Substitutions in an antibody Fv against an Asp23/Gls24 family protein

The target was an Asp23/Gls24 family envelope stress response protein from Coriobacteriia.

Target sequence: MEEKLNVDGLTIAPGVVETILSLAISQIDGVAIIGAPRMSEGVISAFNKRHASQGIIVTAEEEKITVEVHVQVYYGFRLPEVAAQIRSTTADALKSQVGVDVAAVNVFIDAIQFME

Starting Fv, with heavy chain (HC) and light chain (LC) each numbered sequentially: VH: QVQLQESGPGLVAPSQSLSITCTVSGFSLTSYIVNWVRQPPGKGLEWLGMIGTRGSTLYNSALKSRLSISKDNSKSQVFLKMNSLHTDDTARYYCARDGNLSLDYWGQGTTVTVSS VL: DIVLTQSPASLSASVGETVTITCRASGNLDGFVAWYQQKQGKSPQLLVYYASRLADGVPSRFSGSGSGTQYSLKINSLQPDDFGSYYCQHIVELPLTFGGGTKLEIK

Co-folded model of the target and the binder:
Amino acid sequence: MEEKLNVDGLTIAPGVVETILSLAISQIDGVAIIGAPRMSEGVISAFNKRHASQGIIVTAEEEKITVEVHVQVYYGFRLPEVAAQIRSTTADALKSQVGVDVAAVNVFIDAIQFME
Amino acid sequence: QVQLQESGPGLVAPSQSLSITCTVSGFSLTSYIVNWVRQPPGKGLEWLGMIGTRGSTLYNSALKSRLSISKDNSKSQVFLKMNSLHTDDTARYYCARDGNLSLDYWGQGTTVTVSS
Amino acid sequence: DIVLTQSPASLSASVGETVTITCRASGNLDGFVAWYQQKQGKSPQLLVYYASRLADGVPSRFSGSGSGTQYSLKINSLQPDDFGSYYCQHIVELPLTFGGGTKLEIK
Repeated sequence: MEEKLNVDGLTIAPGVVETILSLAISQIDGVAIIGAPRMSEGVISAFNKRHASQGIIVTAEEEKITVEVHVQVYYGFRLPEVAAQIRSTTADALKSQVGVDVAAVNVFIDAIQFME
Repeated sequence: QVQLQESGPGLVAPSQSLSITCTVSGFSLTSYIVNWVRQPPGKGLEWLGMIGTRGSTLYNSALKSRLSISKDNSKSQVFLKMNSLHTDDTARYYCARDGNLSLDYWGQGTTVTVSS
Repeated sequence: DIVLTQSPASLSASVGETVTITCRASGNLDGFVAWYQQKQGKSPQLLVYYASRLADGVPSRFSGSGSGTQYSLKINSLQPDDFGSYYCQHIVELPLTFGGGTKLEIK
């Protein structure tokens, strides 16, 4: 199924939301990389498989928007605080730049790197 | 297969310095962070510090003034140096690989006794 | 520094019993918890990371759970090889700290 965000009759092109979110999340202190280890095809459900290698997955069903964010974070930052900042930044960007409310933002910190 | 092995002096006098070598195999020091942990006899575990893939270091602030961690990537060796020893530094010293959210492989440890 | 308080400090149990070890944190860990087993005279070995994920090769009778500041390690159907000490550890900030340990002894 093609992903379409249909809010007040506005249809948003695939990938636009992910690009907006990627730019916003990349500005958060402590975020090293937006992206996850490659996921097995058998682990990802068929309807949520796109853009997993880019770290942001947006799902729109029954006018509910759910976002998954996969990141790597630097040592020296408090992981729960980085995760909270990602959630708030994602929700704010969707509201201000796309005009939609998010139902859930699920943050996955998949690795911790050294800032060098 | 991943292996780490510590080699140290055994017995050291107070006020002297401790040097321990961790030799690794089955992975590259340019790809993984290595941590140092110690365990006094009959007691729990204390994190000492870590060295990043590019050689930057982070230390437990309680011990930072006395610790130095370095490595030689070509020899697959990580070095721990601790100055100004006192009897409370008696412990088993471990190196451990940082496995992205855990310390996934540990050496067998080397016992260092600080005694006159 | 985040303090991890394990309970009980020691525990006696028989082969075949189920035991639960707890780890309470002085601050939110958001699931960033690992569990280690240390047999007498040996190095620690990873059992669980990210609160509930089993490390490779760990029997499924081990399980981790919890959220926030409260985490548990459960061992179903204790085997003779399971006796030893258990430590929790967090990775949410520096310094990394460990719990004080739980010694599991055969009854």

All structures and changes in binding described here came from prediction, and none from measurement.

The first mutant substituted I to V at HC position 33 and underperformed the starting design in silico. The isoleucine had rested against target Y75 and F114, whereas the valine mutant could not be placed reliably on the target. The shorter side chain may have fallen short of these rings. The starting design remained the template.

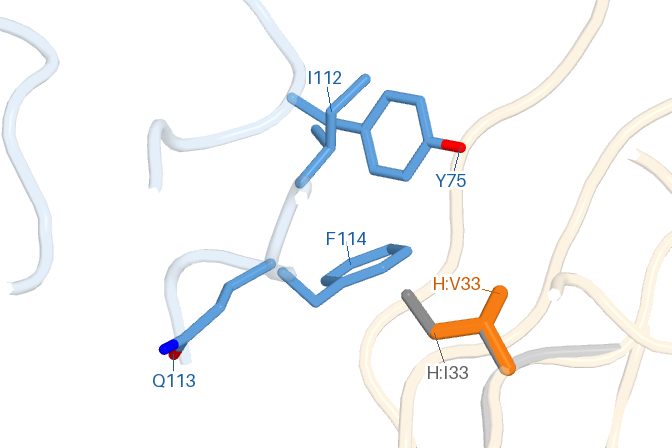
I to V at HC position 33, overlaid on the template's pose near target Y75 and F114, with the old side chain gray, the new one orange and target residues blue. The close-ups each come from a single predicted structure, whose polar contacts are dashed; the description keeps to bonds found in a majority of the models.

With T to E at HC position 53, predicted binding was stronger. Threonine had hydrogen-bonded to target E116 through both side chain and backbone. Glutamate kept the backbone bond, lay against target Q113 and hydrogen-bonded to the backbone of target F114. Its longer reach apparently outweighed the cost of a negative charge near E116. This mutant became the template.

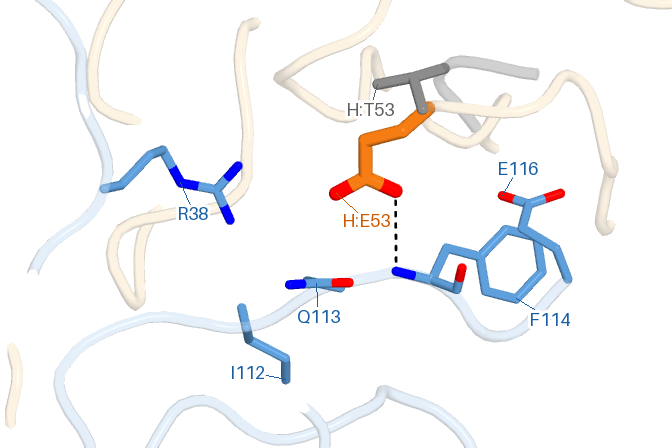
T to E at HC position 53, with target Q113, F114 and E116.

Substituting R to L at HC position 54 was predicted to diminish binding sharply. Arginine had lain against target E116 and bonded to it through its own backbone; with leucine, no dependable complex emerged. Leucine has the same backbone groups, so the loss of a positive side chain near target E116 and HC E53 was a likelier cause.

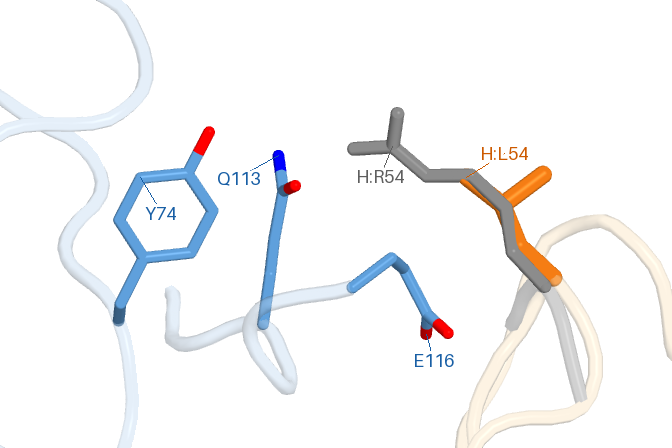
R to L at HC position 54, overlaid on the template's pose, with target Y74, Q113 and E116.

The next mutant combined D to N at LC position 30 with L to K at LC position 96, and the modelled interface deteriorated. Aspartate had packed against target P80, while asparagine only grazed P80 and A83. Lysine preserved leucine's contact with target Y75 and added a hydrogen bond, but HC I33 lost contact with target Y75 and Q113. Partly burying a charge may have been costly, although neither substitution was tested alone.

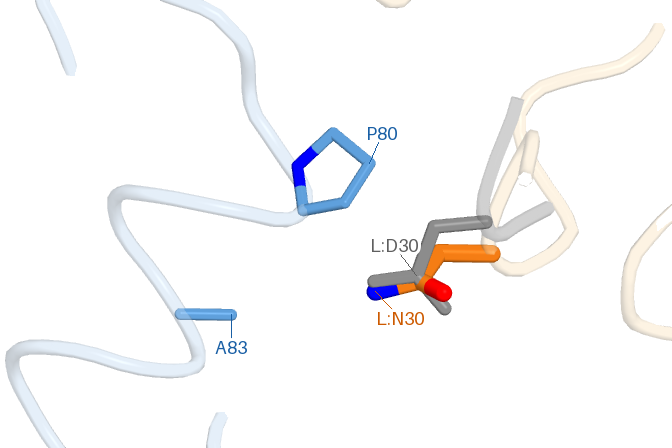
D to N at LC position 30, with target P80 and A83.

A mutant carrying M to T at HC position 50 was predicted to bind worse. Methionine had spanned target Y75 and F114, but threonine reached only F114. A salt bridge appeared between LC D30 and target R87, yet seemingly did not repay the lost packing.

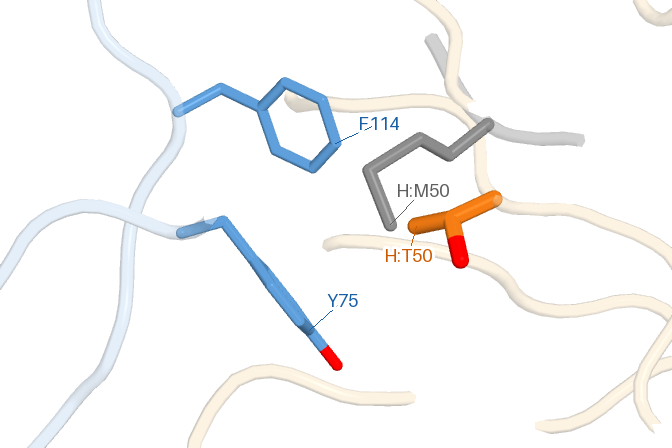
M to T at HC position 50, with target Y75 and F114.

After L to F at LC position 94, predicted binding was far weaker. Leucine had nestled against target Y75, and phenylalanine left the binding mode uncertain. A rigid ring may have fitted poorly in that space.

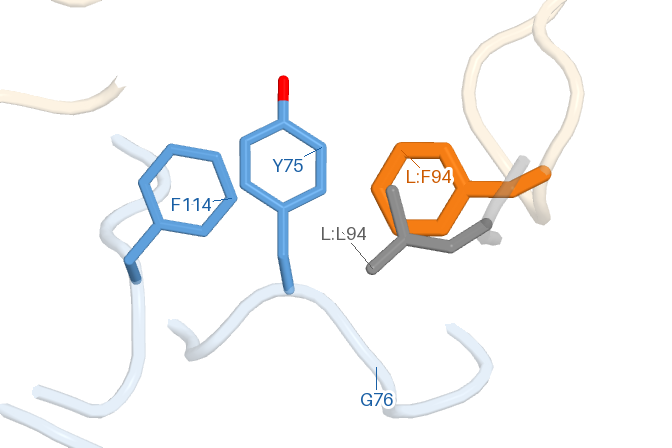
L to F at LC position 94, with target Y75, G76 and F114.

The substitution I to M at HC position 33 underperformed badly in silico. In the template, isoleucine touched target Y75, Q113 and F114; methionine gave no credible bound arrangement. Taken with the valine result, this suggested that both the length and the branching of isoleucine mattered.

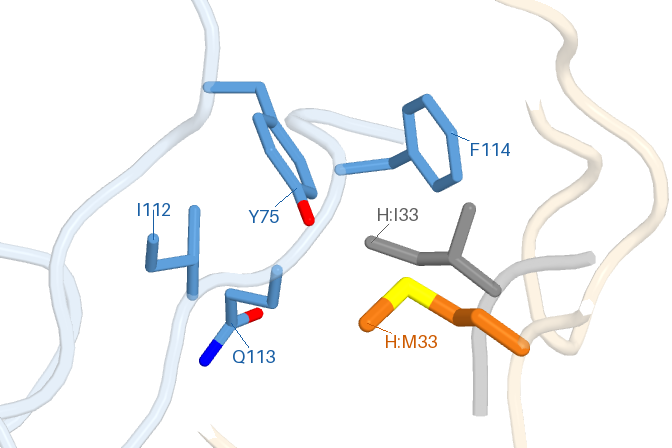
I to M at HC position 33, with target Y75, Q113 and F114.

Changing D to G at HC position 98 was predicted to diminish binding greatly. Aspartate had contacted target Y75 and hydrogen-bonded to it, and the glycine mutant had no well-defined placement. Glycine removed the bonding group and may also have loosened the CDR-H3 loop.

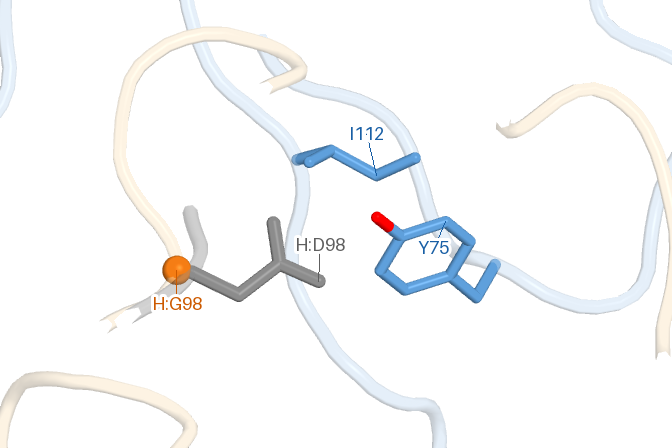
D to G at HC position 98, overlaid on the template's pose, with target Y75 and I112.

With R to Y at HC position 54, the Fv was predicted to bind much worse. Arginine's contacts with target E116 gave way to an unreliable model. A large polar ring served no better than leucine, again consistent with a need for positive charge.

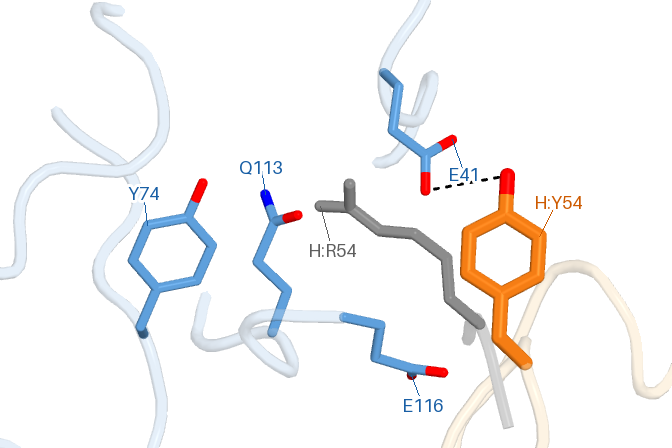
R to Y at HC position 54, with target Y74, Q113 and E116.

Pairing R to N at HC position 54 with I to F at LC position 91 made predicted binding far weaker. The arginine had engaged target E116, while the isoleucine had only brushed target Y75, L79 and I112. No new contacts could be trusted. The earlier mutants cast suspicion on the loss of arginine, but the two effects could not be separated.

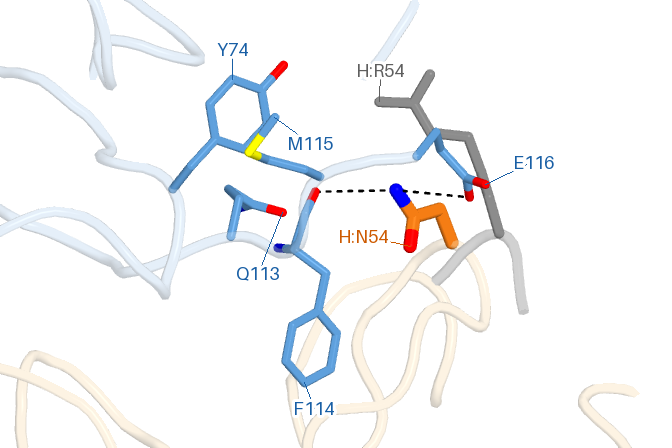
R to N at HC position 54, with target Q113, F114 and E116.

A mutant with I to W at LC position 91 outperformed the template in silico. Like isoleucine, tryptophan merely skimmed target Y75, L79 and I112, so its own contacts did not explain the gain. Elsewhere, HC L58 met target Y75 and LC Y50 hydrogen-bonded to the backbone of target I109, while HC I33 lost contact with target Q113. The large ring may have subtly reseated the two chains. The template now carried HC E53 and LC W91.

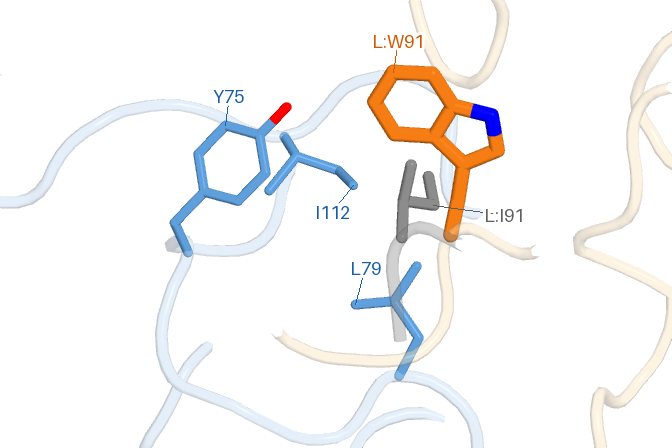
I to W at LC position 91, with target Y75, L79 and I112.

On substitution of L to S at LC position 94, the modelled interface deteriorated severely. Leucine had covered part of target Y75, and serine yielded no convincing complex. It was probably too small and polar to do the same job.

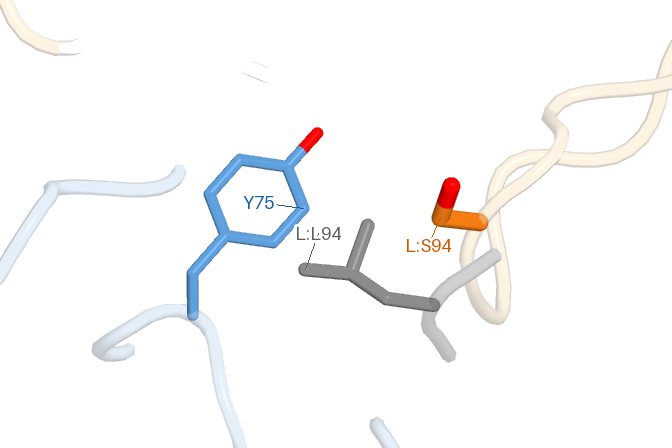
L to S at LC position 94, with target Y75.

Together, D to E at HC position 98 and N to V at HC position 100 were predicted to boost binding. Glutamate retained the hydrogen bond to target Y75, in keeping with a role for the carboxylate that glycine lacked. Asparagine had hardly reached target D110 and A111, whereas valine settled against D110. HC L101 also gained contact with target L79, and LC R53 with target F108. Broader packing plausibly explained the gain, though neither substitution could be credited alone. Both entered the template.

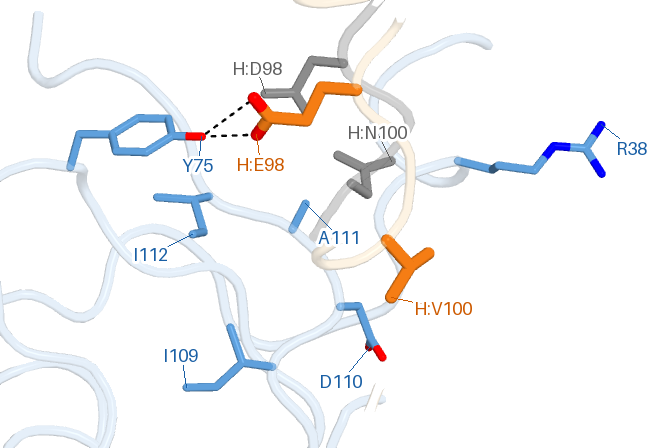
D to E at HC position 98 and N to V at HC position 100, with target Y75, D110 and A111.

With V to F at LC position 92, predicted binding was much weaker. Valine had sat against target P80 and formed a backbone-to-backbone hydrogen bond with target L79. The mutant's placement was uncertain, perhaps because the bulky ring held the backbones apart.

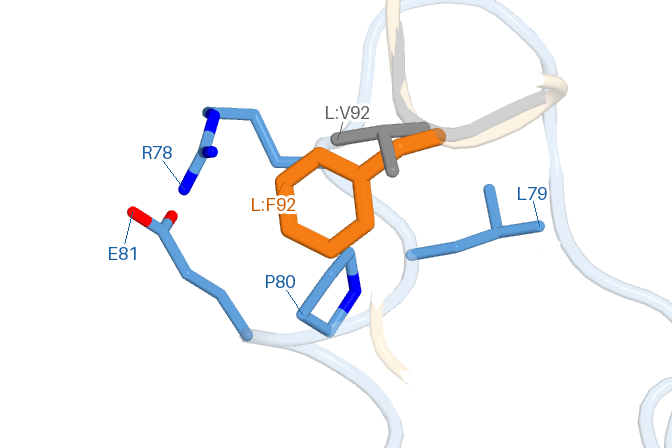
V to F at LC position 92, overlaid on the template's pose, with target R78, L79 and P80.

The mutant bearing L to Y at LC position 94 underperformed by a wide margin in silico. No reliable interface replaced leucine's packing against target Y75. Since both aromatic residues and serine had fared poorly, the site appeared to need a medium-sized aliphatic side chain.

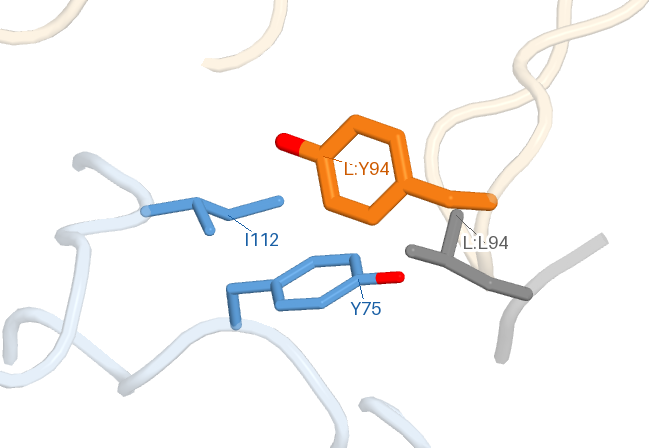
L to Y at LC position 94, with target Y75 and I112.

An Fv with F to K at LC position 32 was predicted to bind far worse. Phenylalanine had covered target L79, P80 and I109, and lysine left the complex poorly defined. This nonpolar patch presumably offered nothing to compensate a buried charge.

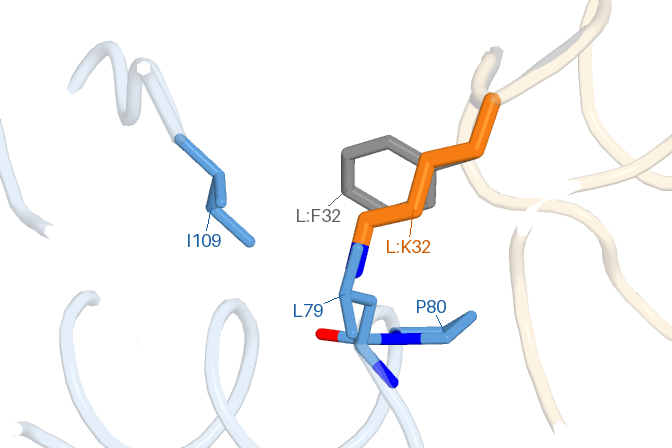
F to K at LC position 32, overlaid on the template's pose, with target L79, P80 and I109.

The best design therefore carried T to E at HC position 53, D to E at HC position 98, N to V at HC position 100 and I to W at LC position 91. It was predicted to bind far better than the starting Fv, and its interface was modelled with confidence.

Final sequence: VH: QVQLQESGPGLVAPSQSLSITCTVSGFSLTSYIVNWVRQPPGKGLEWLGMIGERGSTLYNSALKSRLSISKDNSKSQVFLKMNSLHTDDTARYYCAREGVLSLDYWGQGTTVTVSS VL: DIVLTQSPASLSASVGETVTITCRASGNLDGFVAWYQQKQGKSPQLLVYYASRLADGVPSRFSGSGSGTQYSLKINSLQPDDFGSYYCQHWVELPLTFGGGTKLEIK

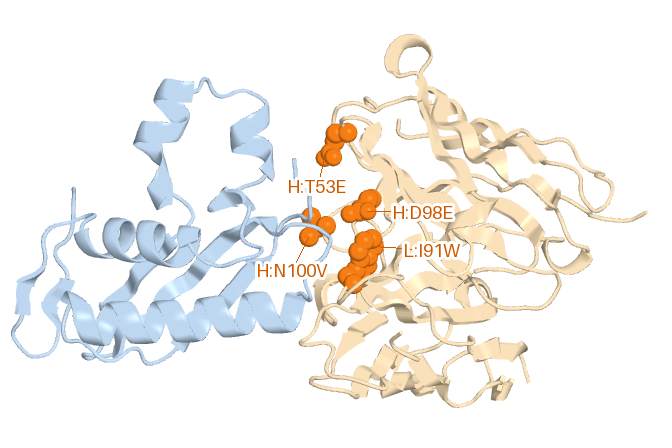
The whole final complex, with the target pale blue, the binder pale orange and the substituted side chains as orange spheres.

Overall, the predictions favored aliphatic side chains around target Y75 and F114, supplied by HC I33, M50 and L58 and LC L94, with a carboxylate at HC position 98 hydrogen-bonding to Y75. The target's nonpolar surface at L79, P80, I109 and I112 suited aromatic LC F32, compact LC V92 and aliphatic HC L101. Polar contacts completed the final model: LC E93 and D30 formed salt bridges with target R78 and R87, respectively, HC S56 bonded to target E116, and LC V92 and Y50 bonded to the target's backbone.

The predictions also favored tryptophan at LC position 91, HC E98 and V100 as a pair, and glutamate and arginine at HC positions 53 and 54, although those last two were not among the final model's main contacts. They disfavored replacing that arginine, reshaping HC I33 or LC L94, shortening HC M50, removing the acid at HC position 98, enlarging LC V92 to a ring, and putting a positive charge in place of LC F32.